# Mutating a nanobody against a monooxygenase

The target is an antibiotic biosynthesis monooxygenase from Bacillaceae.

Target sequence: MIRVVCKAKLKPGVNIEEYLEIAREVVLETRKEKGCIMYTLHEDINDPSILTTLEEWEDEESINQHNKSKHILRMVPELRKLRESTEINLYKEVK

Starting nanobody, numbered sequentially along its chain: QVQLQESGGGLVQAGGSLRLSCAASGNLSSLYWVGWYRQAPGKEREFVAAITSRGSTDYADSVKGRFTISRDNAKNTVYLQMNSLKPEDTAVYYCASQQLEYWGQGTQVTVSS

Structure prediction before any mutation:
């Protein structure tokens, strides 16, 4: 199991609902993918312009298929236009 | 945050070879997945090849056997070796990382017949 944290900071003055409309569609399509265990969108408790996706994937192949998917190729560029920065980190549980 | 910069594009005759480089500013070793995409005029951007931090590779059917992706973490660089080039390989080539969140600006490859 691989866990992913994708933290995005929106540009100043961006319409957060415009971002959320696109991001919600990414969530819905990604949850349909084989090997996607969890894919959830979160707002930072202190800063509504910081939006974070928490993800769980079965394996590396599931993430490879996700990175090749049409919905990511189509929609992530639109999200990137609204983001000031993005940080993505991948984790394995330490048992 | 990582920035990606492509280089190595150019004009080459059919049957020729080019090696593209994707240099990462920042920590390439934190990038689990790096891929190459290409976009010809009037077409959608399409997947070409990918490599993981463990060295596992994947290729589009149209380039299997001709293209080789490799990764050098010490140089913070991912390479795409393109052999037996065809006019159909003419495109702007982009490198990208996890979930297509980090992209380079692209490098032009033109294959003349």
């Amino acid at each position: 199991m691989i866990r992913v944290v994708c933290k995005a900071k929106l540009k100043p003055g961006v319409n957060i609902e415009e971002y959320l409309e696109i991001a919600r569609e990414v969530v819905l399509e990604t949850r349909k993918e084989k090997g996607c265990i969890m894919y959830t969108l979160h707002e930072d408790i202190n800063d509504p312009s910081i939006l974070t996706t928490l993800e769980e994937w079965e394996d590396e192949e599931s993430i490879n298929q996700h990175n090749k998917s049409k919905h990511i190729l189509r929609m992530v560029p639109e999200l990137r236009k609204l983001r000031e920065s993005t940080e993505i980190n991948l984790y394995k549980e330490v048992k | 945050q990582v920035q990606l910069q492509e280089s190595g594009g150019g004009l080459v005759q059919a049957g020729g070879s080019l090696r593209l480089s994707c240099a990462a500013s920042g920590n390439l070793s934190s990038l689990y997945w790096v891929g190459w995409y290409r976009q010809a005029p009037g077409k959608e951007r399409e997947f070409v090849a990918a490599i993981t931090s463990r060295g596992s590779t994947d290729y589009a059917d149209s380039v299997k056997g001709r293209f080789t992706i490799s990764r050098d973490n010490a140089k913070n660089t991912v390479y795409l070796q393109m052999n037996s080039l065809k006019p159909e390989d003419t495109a702007v080539y982009y490198c990208a990382s996890q979930q297509l969140e980090y992209w380079g600006q692209g490098t032009q490859v033109t294959v003349s017949s």

All structures and outcomes here are computed rather than measured, with each mutation's effect inferred from how a prediction model scores the interface.

## The CDR loops at the target's helices

What happens with histidine in place of the binder's Tyr32 (CDR1) and glycine in place of Asp58 (CDR2)? Predicted binding is much weaker than for the parent, meaning the best design so far. Tyr32 hydrogen-bonds to target Glu60 and rests against Leu90, while Asp58 bonds to target Asn64 and forms a salt bridge with Lys68. The variant cannot be placed reliably, and neither mutation can be blamed alone.

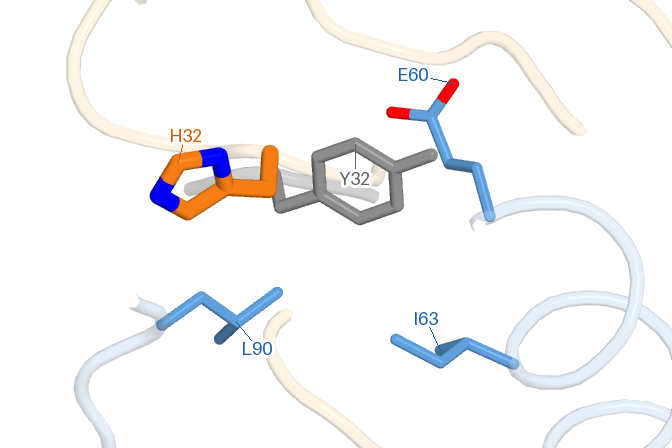
Histidine in place of Tyr32 near target Glu60, Ile63 and Leu90, with the old side chain gray, the new one orange and target residues blue. Here and below, any dashes link polar atoms that lie close in one sampled model; a bond that most other predictions lack is treated as absent in the text.

What about leucine in place of Tyr32, asparagine in place of Asp58 and methionine in place of Gln99 (CDR3)? The variant is about level by the score, so the parent stays. Leu32 still touches target Glu60 and Leu90, and Asn58 reaches target Lys68 with a neutral hydrogen bond. Met99 gives up a bond to target Glu55 but meets Val4, Trp57 and Ile63. Added nonpolar contact may offset the lost polar interactions.

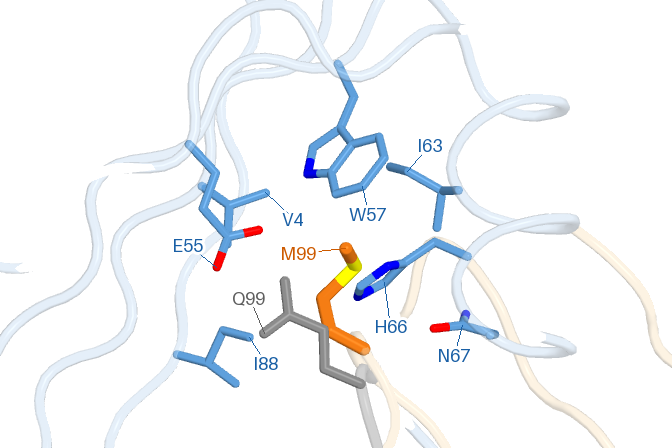
Methionine in place of Gln99, with target Val4, Glu55, Trp57 and Ile63.

How does the binder fare with serine in place of Ala50 (CDR2), glutamate in place of Asp58 and methionine in place of Tyr102 (CDR3)? It is inferior by the score. In the parent, Ala50 only grazes target Asn64, and Tyr102 bonds to the backbone of target Ile88. A longer acid at 58 might fit poorly, but there is no dependable pose to show this.

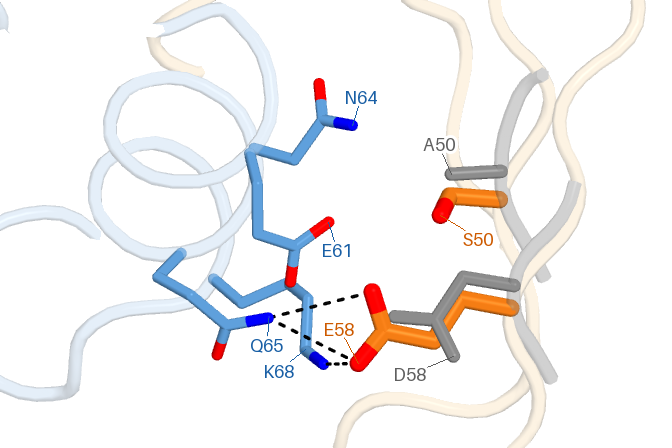
Glutamate in place of Asp58 and serine in place of Ala50, with target Glu61, Asn64 and Lys68.

What follows from threonine in place of Tyr32, methionine in place of Trp33 (CDR1) and proline in place of Leu100 (CDR3)? Predicted binding is far weaker. The parent's Trp33 lies against target Asn64 and Asn67, and its Leu100 against target Ile72 and Leu73. Removing two aromatic side chains and constraining the backbone with proline could each be costly, though the variant's placement is too uncertain to tell.

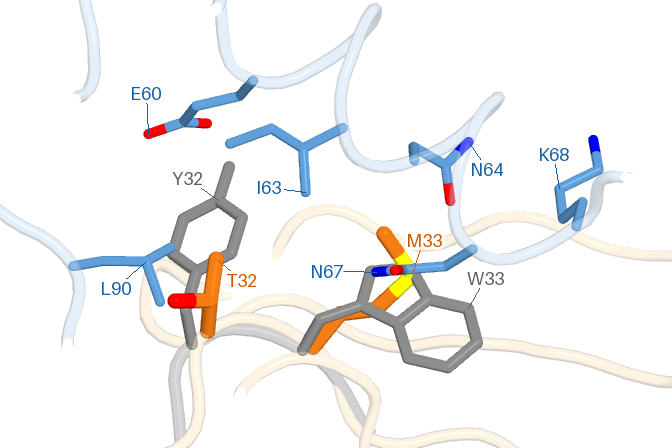
Methionine in place of Trp33 and threonine in place of Tyr32, laid onto the parent's pose beside target Glu60, Asn64 and Asn67.

## The middle of CDR3 and its CDR1 neighbours

What does glycine in place of Gln99 do? This variant is far superior by the score and becomes the parent. Glycine keeps the backbone hydrogen bond to target Asn67 but sheds glutamine's contacts with target Glu55, His66 and Ile88. Elsewhere, binder Thr52 gains a bond to target Glu60, and binder Asp58 settles against target Lys68. Glutamine may have been hindering the overall fit despite its own contacts.

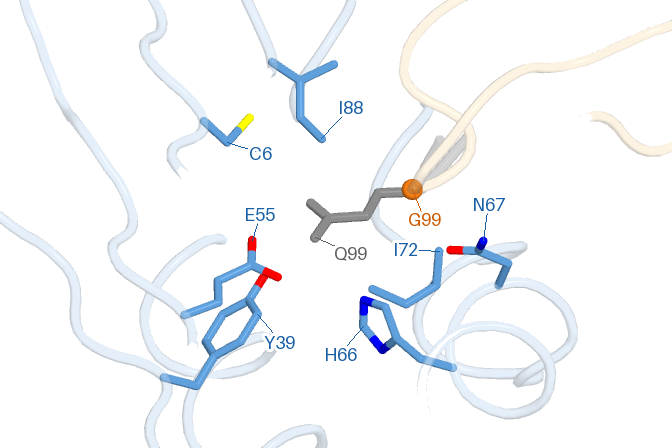
Glycine in place of Gln99, with target Glu55, His66, Asn67 and Ile88.

And valine in place of Leu100? Predicted binding becomes much weaker. The shorter, branched side chain keeps target Ile72 and touches Asn67 and Val76, but loses Leu73. Binder Thr52 also loses its bond to target Glu60. Hydrophobicity alone seems insufficient here, and leucine's shape probably suits this helix better.

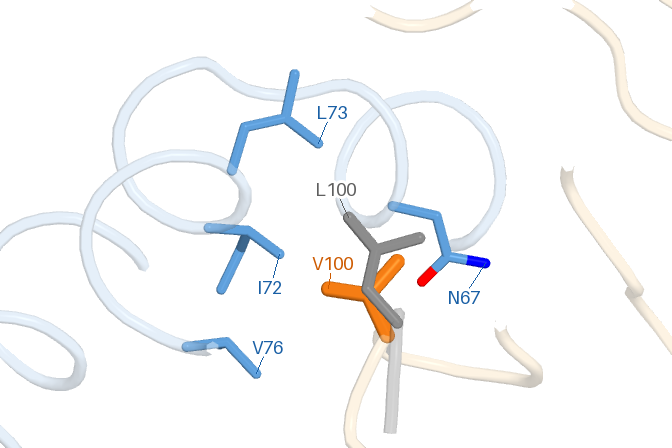
Valine in place of Leu100, with target Ile72, Leu73 and Val76.

What comes of arginine in place of Tyr32 with histidine in place of Leu100? The pair is far inferior by the score. In this parent, Tyr32 touches target Ile2, Ile63 and Leu90 as well as Glu60, and Leu100 has nonpolar partners too. More polar replacements may suit these surfaces poorly, but the model offers no trustworthy pose.

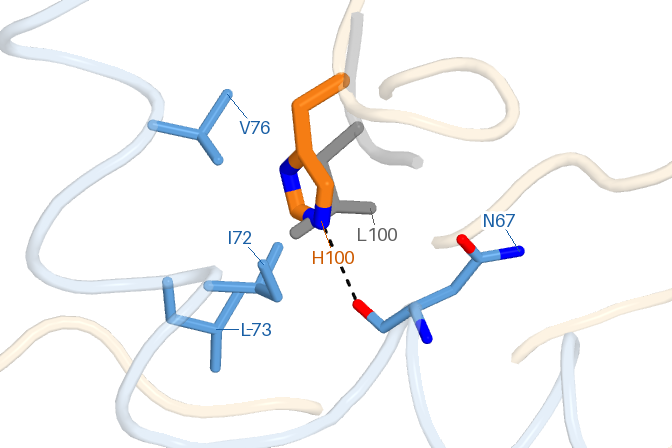
Histidine in place of Leu100, with target Asn67, Ile72 and Leu73.

How do phenylalanine in place of Tyr32, methionine in place of Gln98 (CDR3) and glutamate in place of Gly99 perform together? Predicted binding is stronger, and all three are carried forward. Phe32 retains the ring's packing without the hydrogen bond to target Glu60. Met98 trades a bond to target Asn67 for contact with Val4 and Ile63, plausibly a good match for its flexible, nonpolar chain. Glu99 touches target His66 and keeps the backbone bond, although it lies near the like-charged target Glu55. The gain cannot be assigned to one mutation.

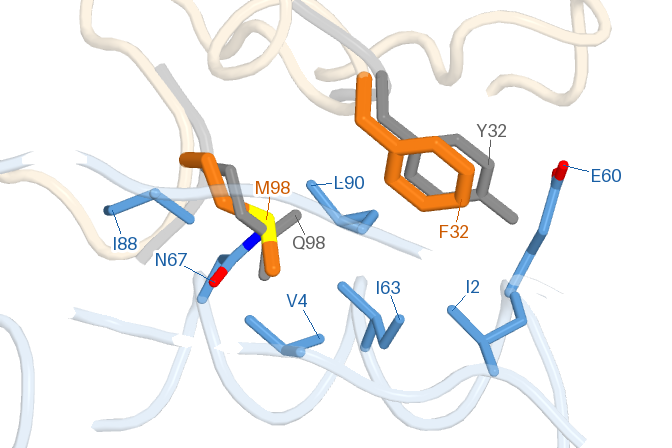
Phenylalanine in place of Tyr32 and methionine in place of Gln98, with target Val4, Glu60, Ile63 and Leu90.

What is the effect of glutamine in place of Glu99? By the score, the variant is far inferior. Glutamine turns the apparent repulsion from target Glu55 into a hydrogen bond, so the local contacts do not explain the result. Farther away, binder Met98 loses target Val4, and binder Ser29 loses its bond to target Asn89. Once again, glutamine here may shift how the nanobody sits.

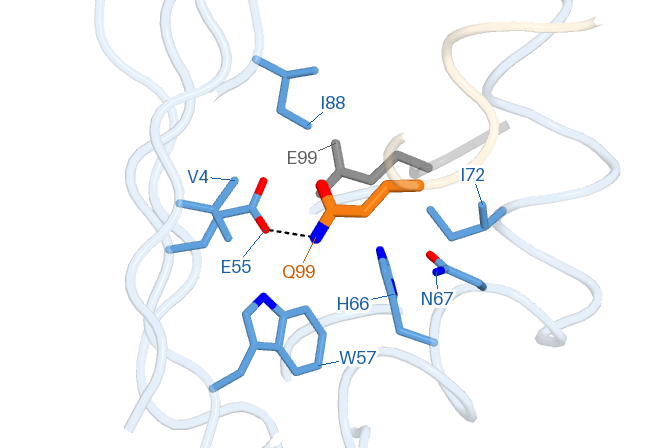
Glutamine in place of Glu99, with target Val4, Glu55 and His66.

What if glutamine in place of Glu99 comes with leucine in place of both Asn27 and Ser30 in CDR1? Predicted binding is weaker than the parent's. Asn27 and Ser30 only brush target Glu87 and Ile88, respectively, and neither leucine finds a lasting partner. Gln99 again bonds to target Glu55, while binder Ser29 loses its bonds to target Ile88 and Asn89. Given the previous variant, glutamine is the likely liability.

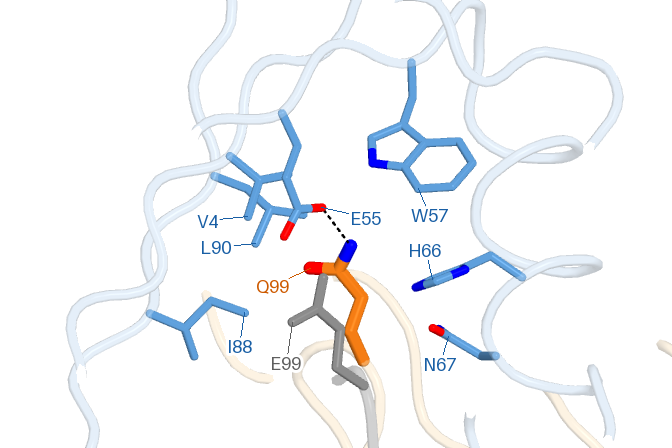
Glutamine in place of Glu99, with target Glu55, His66, Asn67 and Ile88.

## The target strand around Thr86

Where does threonine in place of Ser30, with glutamate in place of Tyr102, leave the design? It is inferior by the score. Thr30 makes no persistent contact. Glu102 forms a salt bridge with target Arg80, replacing tyrosine's bond to the backbone of target Thr86, and binder Ser29 loses its bond to target Asn89. The new charge pair apparently does not repay these losses along the strand.

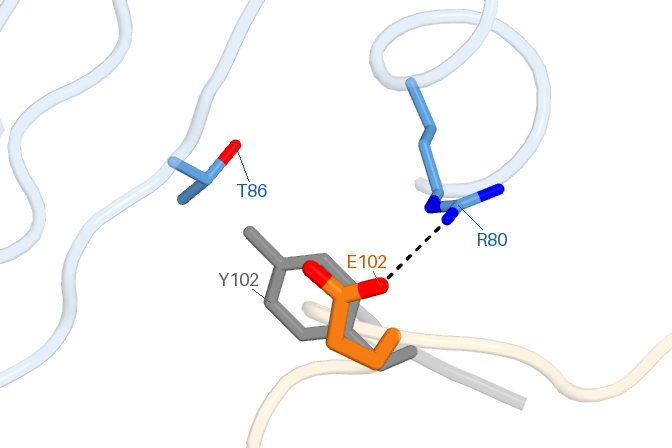
Glutamate in place of Tyr102, with target Arg80 and Thr86.

What about isoleucine in place of Val34 (CDR1) and tryptophan in place of Tyr102? Predicted binding is stronger, making this the new parent. Trp102 lays its broad ring against target Thr86 and Ile88, while neither residue at 34 steadily touches the target. CDR1 contacts rearrange too: Asn27 bonds to target Asn89, and Ser29 switches its bonding to the backbone of target Leu90. Tryptophan's packing is a plausible cause, but Ile34 could contribute indirectly.

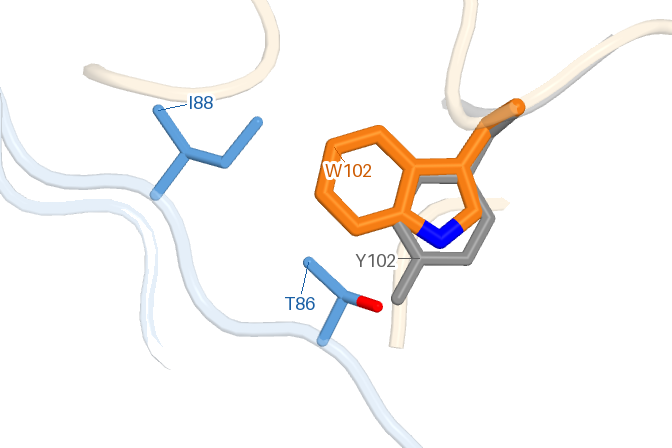
Tryptophan in place of Tyr102, with target Thr86 and Ile88.

## The surface around target Glu60

What happens with tyrosine in place of Phe32, restoring the starting residue? The variant is far inferior by the score. The ring still touches target Glu60 and Leu90 and adds Ile63, but its hydroxyl makes no bond to the target. Binder Arg54 loses its salt bridge with target Glu60, and binder Ser29 its bond to target Leu90. In this parent, the extra hydroxyl seems to disturb neighbouring interactions.

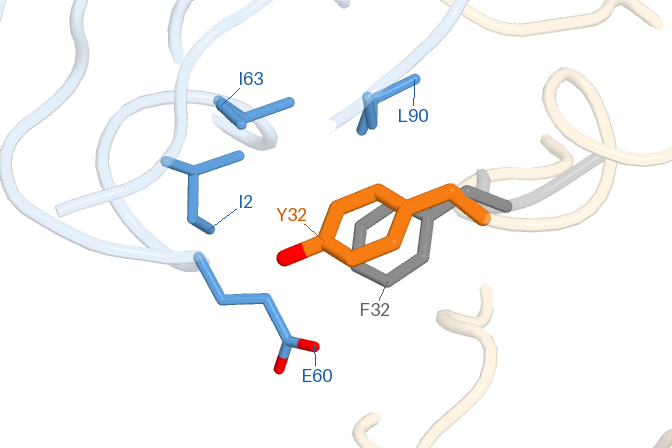
Tyrosine in place of Phe32, with target Glu60, Ile63 and Leu90.

How about asparagine in place of Ser30 and aspartate in place of Thr52 (CDR2)? Predicted binding is much weaker. Thr52's hydrogen bond to target Glu60 gives way to two negative charges side by side. Asn30 finds no stable partner, and binder Asn27 and Ser29 lose contacts with the target strand. Repulsion is a reasonable explanation, although the mutations are not tested separately.

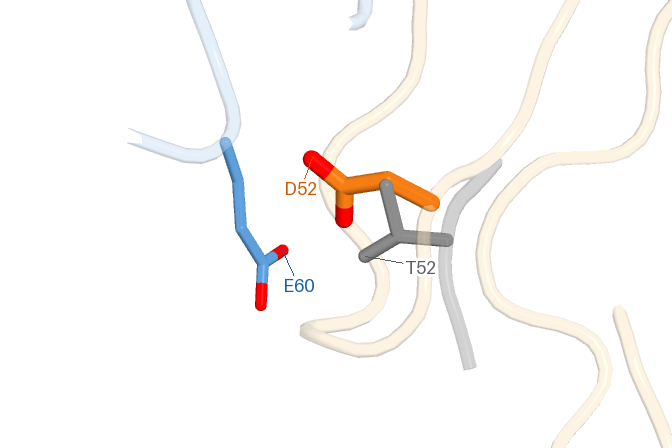
Aspartate in place of Thr52, with target Glu60.

## CDR3 between helix and strand

What results from lysine in place of Ser29 (CDR1), phenylalanine in place of Leu100 and tyrosine in place of Trp102? This combination is far inferior by the score. Lys29 loses serine's hold on target Asn89 and Leu90, and Tyr102 only skims target Arg80 and Thr86. The bulkier Phe100 leaves target Leu73 for Val76 and Pro77. Poorer fit at the strand, the helix or both could be responsible.

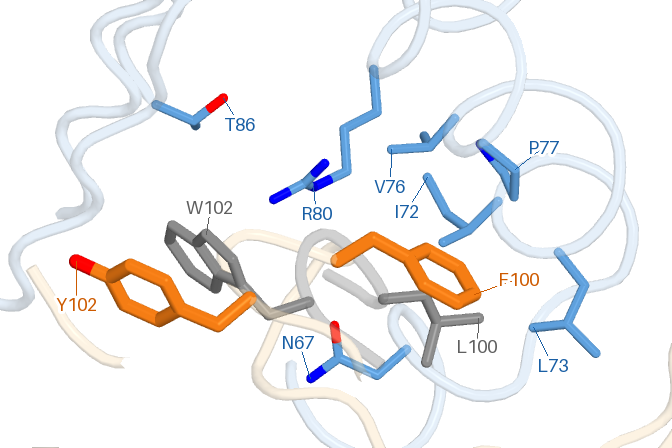
Phenylalanine in place of Leu100 and tyrosine in place of Trp102, with target Leu73, Val76, Arg80 and Thr86.

What do tyrosine in place of Glu99, phenylalanine in place of Leu100 and methionine in place of Glu101 do to the design? Predicted binding is far weaker. Tyr99 bonds to target Glu55 and reaches Cys6, and this time Phe100 keeps target Ile72 and Leu73. Met101 lies along the strand but forfeits glutamate's salt bridge with target Arg83 and the hydrogen bonds to Arg80 and Thr86. These losses, with others in CDR1, may outweigh the added packing.

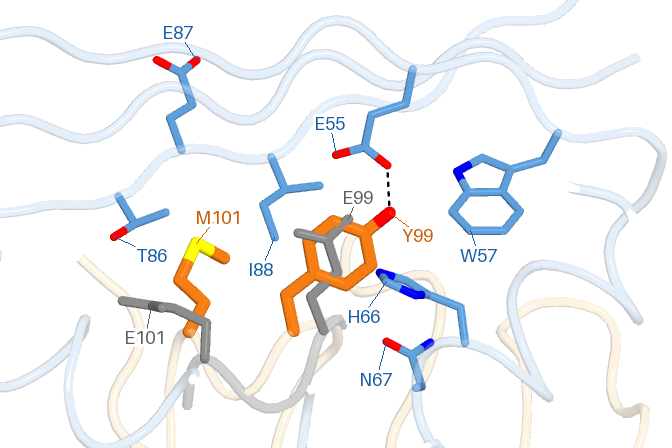
Tyrosine in place of Glu99 and methionine in place of Glu101, with target Glu55, His66, Thr86 and Ile88.

## The whole interface

The best design overall carries Phe32, Ile34, Met98, Glu99 and Trp102. It is far superior to the start by the score, and its interface is predicted with confidence.

Final sequence: QVQLQESGGGLVQAGGSLRLSCAASGNLSSLFWIGWYRQAPGKEREFVAAITSRGSTDYADSVKGRFTISRDNAKNTVYLQMNSLKPEDTAVYYCASMELEWWGQGTQVTVSS

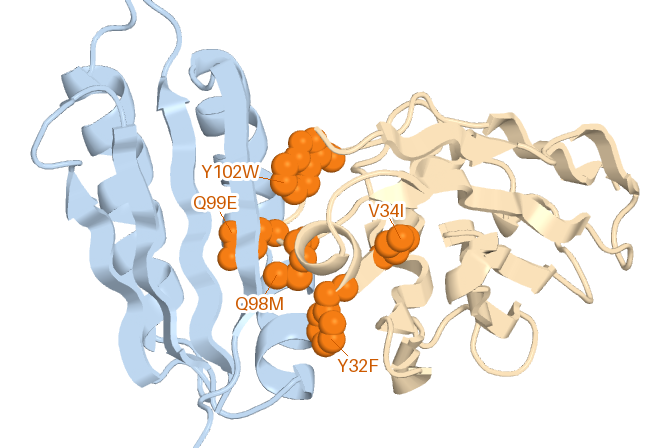
The final complex, with the target pale blue, the binder pale orange and side chains that differ from the start as orange spheres.

The predictions favor well-fitting nonpolar side chains on the target's hydrophobic surfaces: binder Phe32 on target Leu90, Met98 among target Ile63, Ile88 and Leu90, Leu100 on target Ile72 and Leu73, and Trp102 on target Thr86 and Ile88. Single mutations support Phe32 and Leu100, whereas Met98 and Trp102 are supported only in combinations.

The favored design surrounds these with polar partners. Binder Thr52 and Arg54 meet target Glu60, Trp33 and Asp58 bond to target Asn64, and Asp58 and Glu101 pair with target Lys68 and Arg83, respectively. The binder's small, polar Asn27 and Ser29 hold the target strand, and many inferior variants loosen that hold.

At binder position 99, the predictions prefer glutamate or glycine to glutamine, despite glutamine's attractive hydrogen bond. They also argue against valine at 100 and against restoring tyrosine at 32 in the final design. More tentatively, they favor avoiding an acid at 52 or 102 and keeping the one at 101.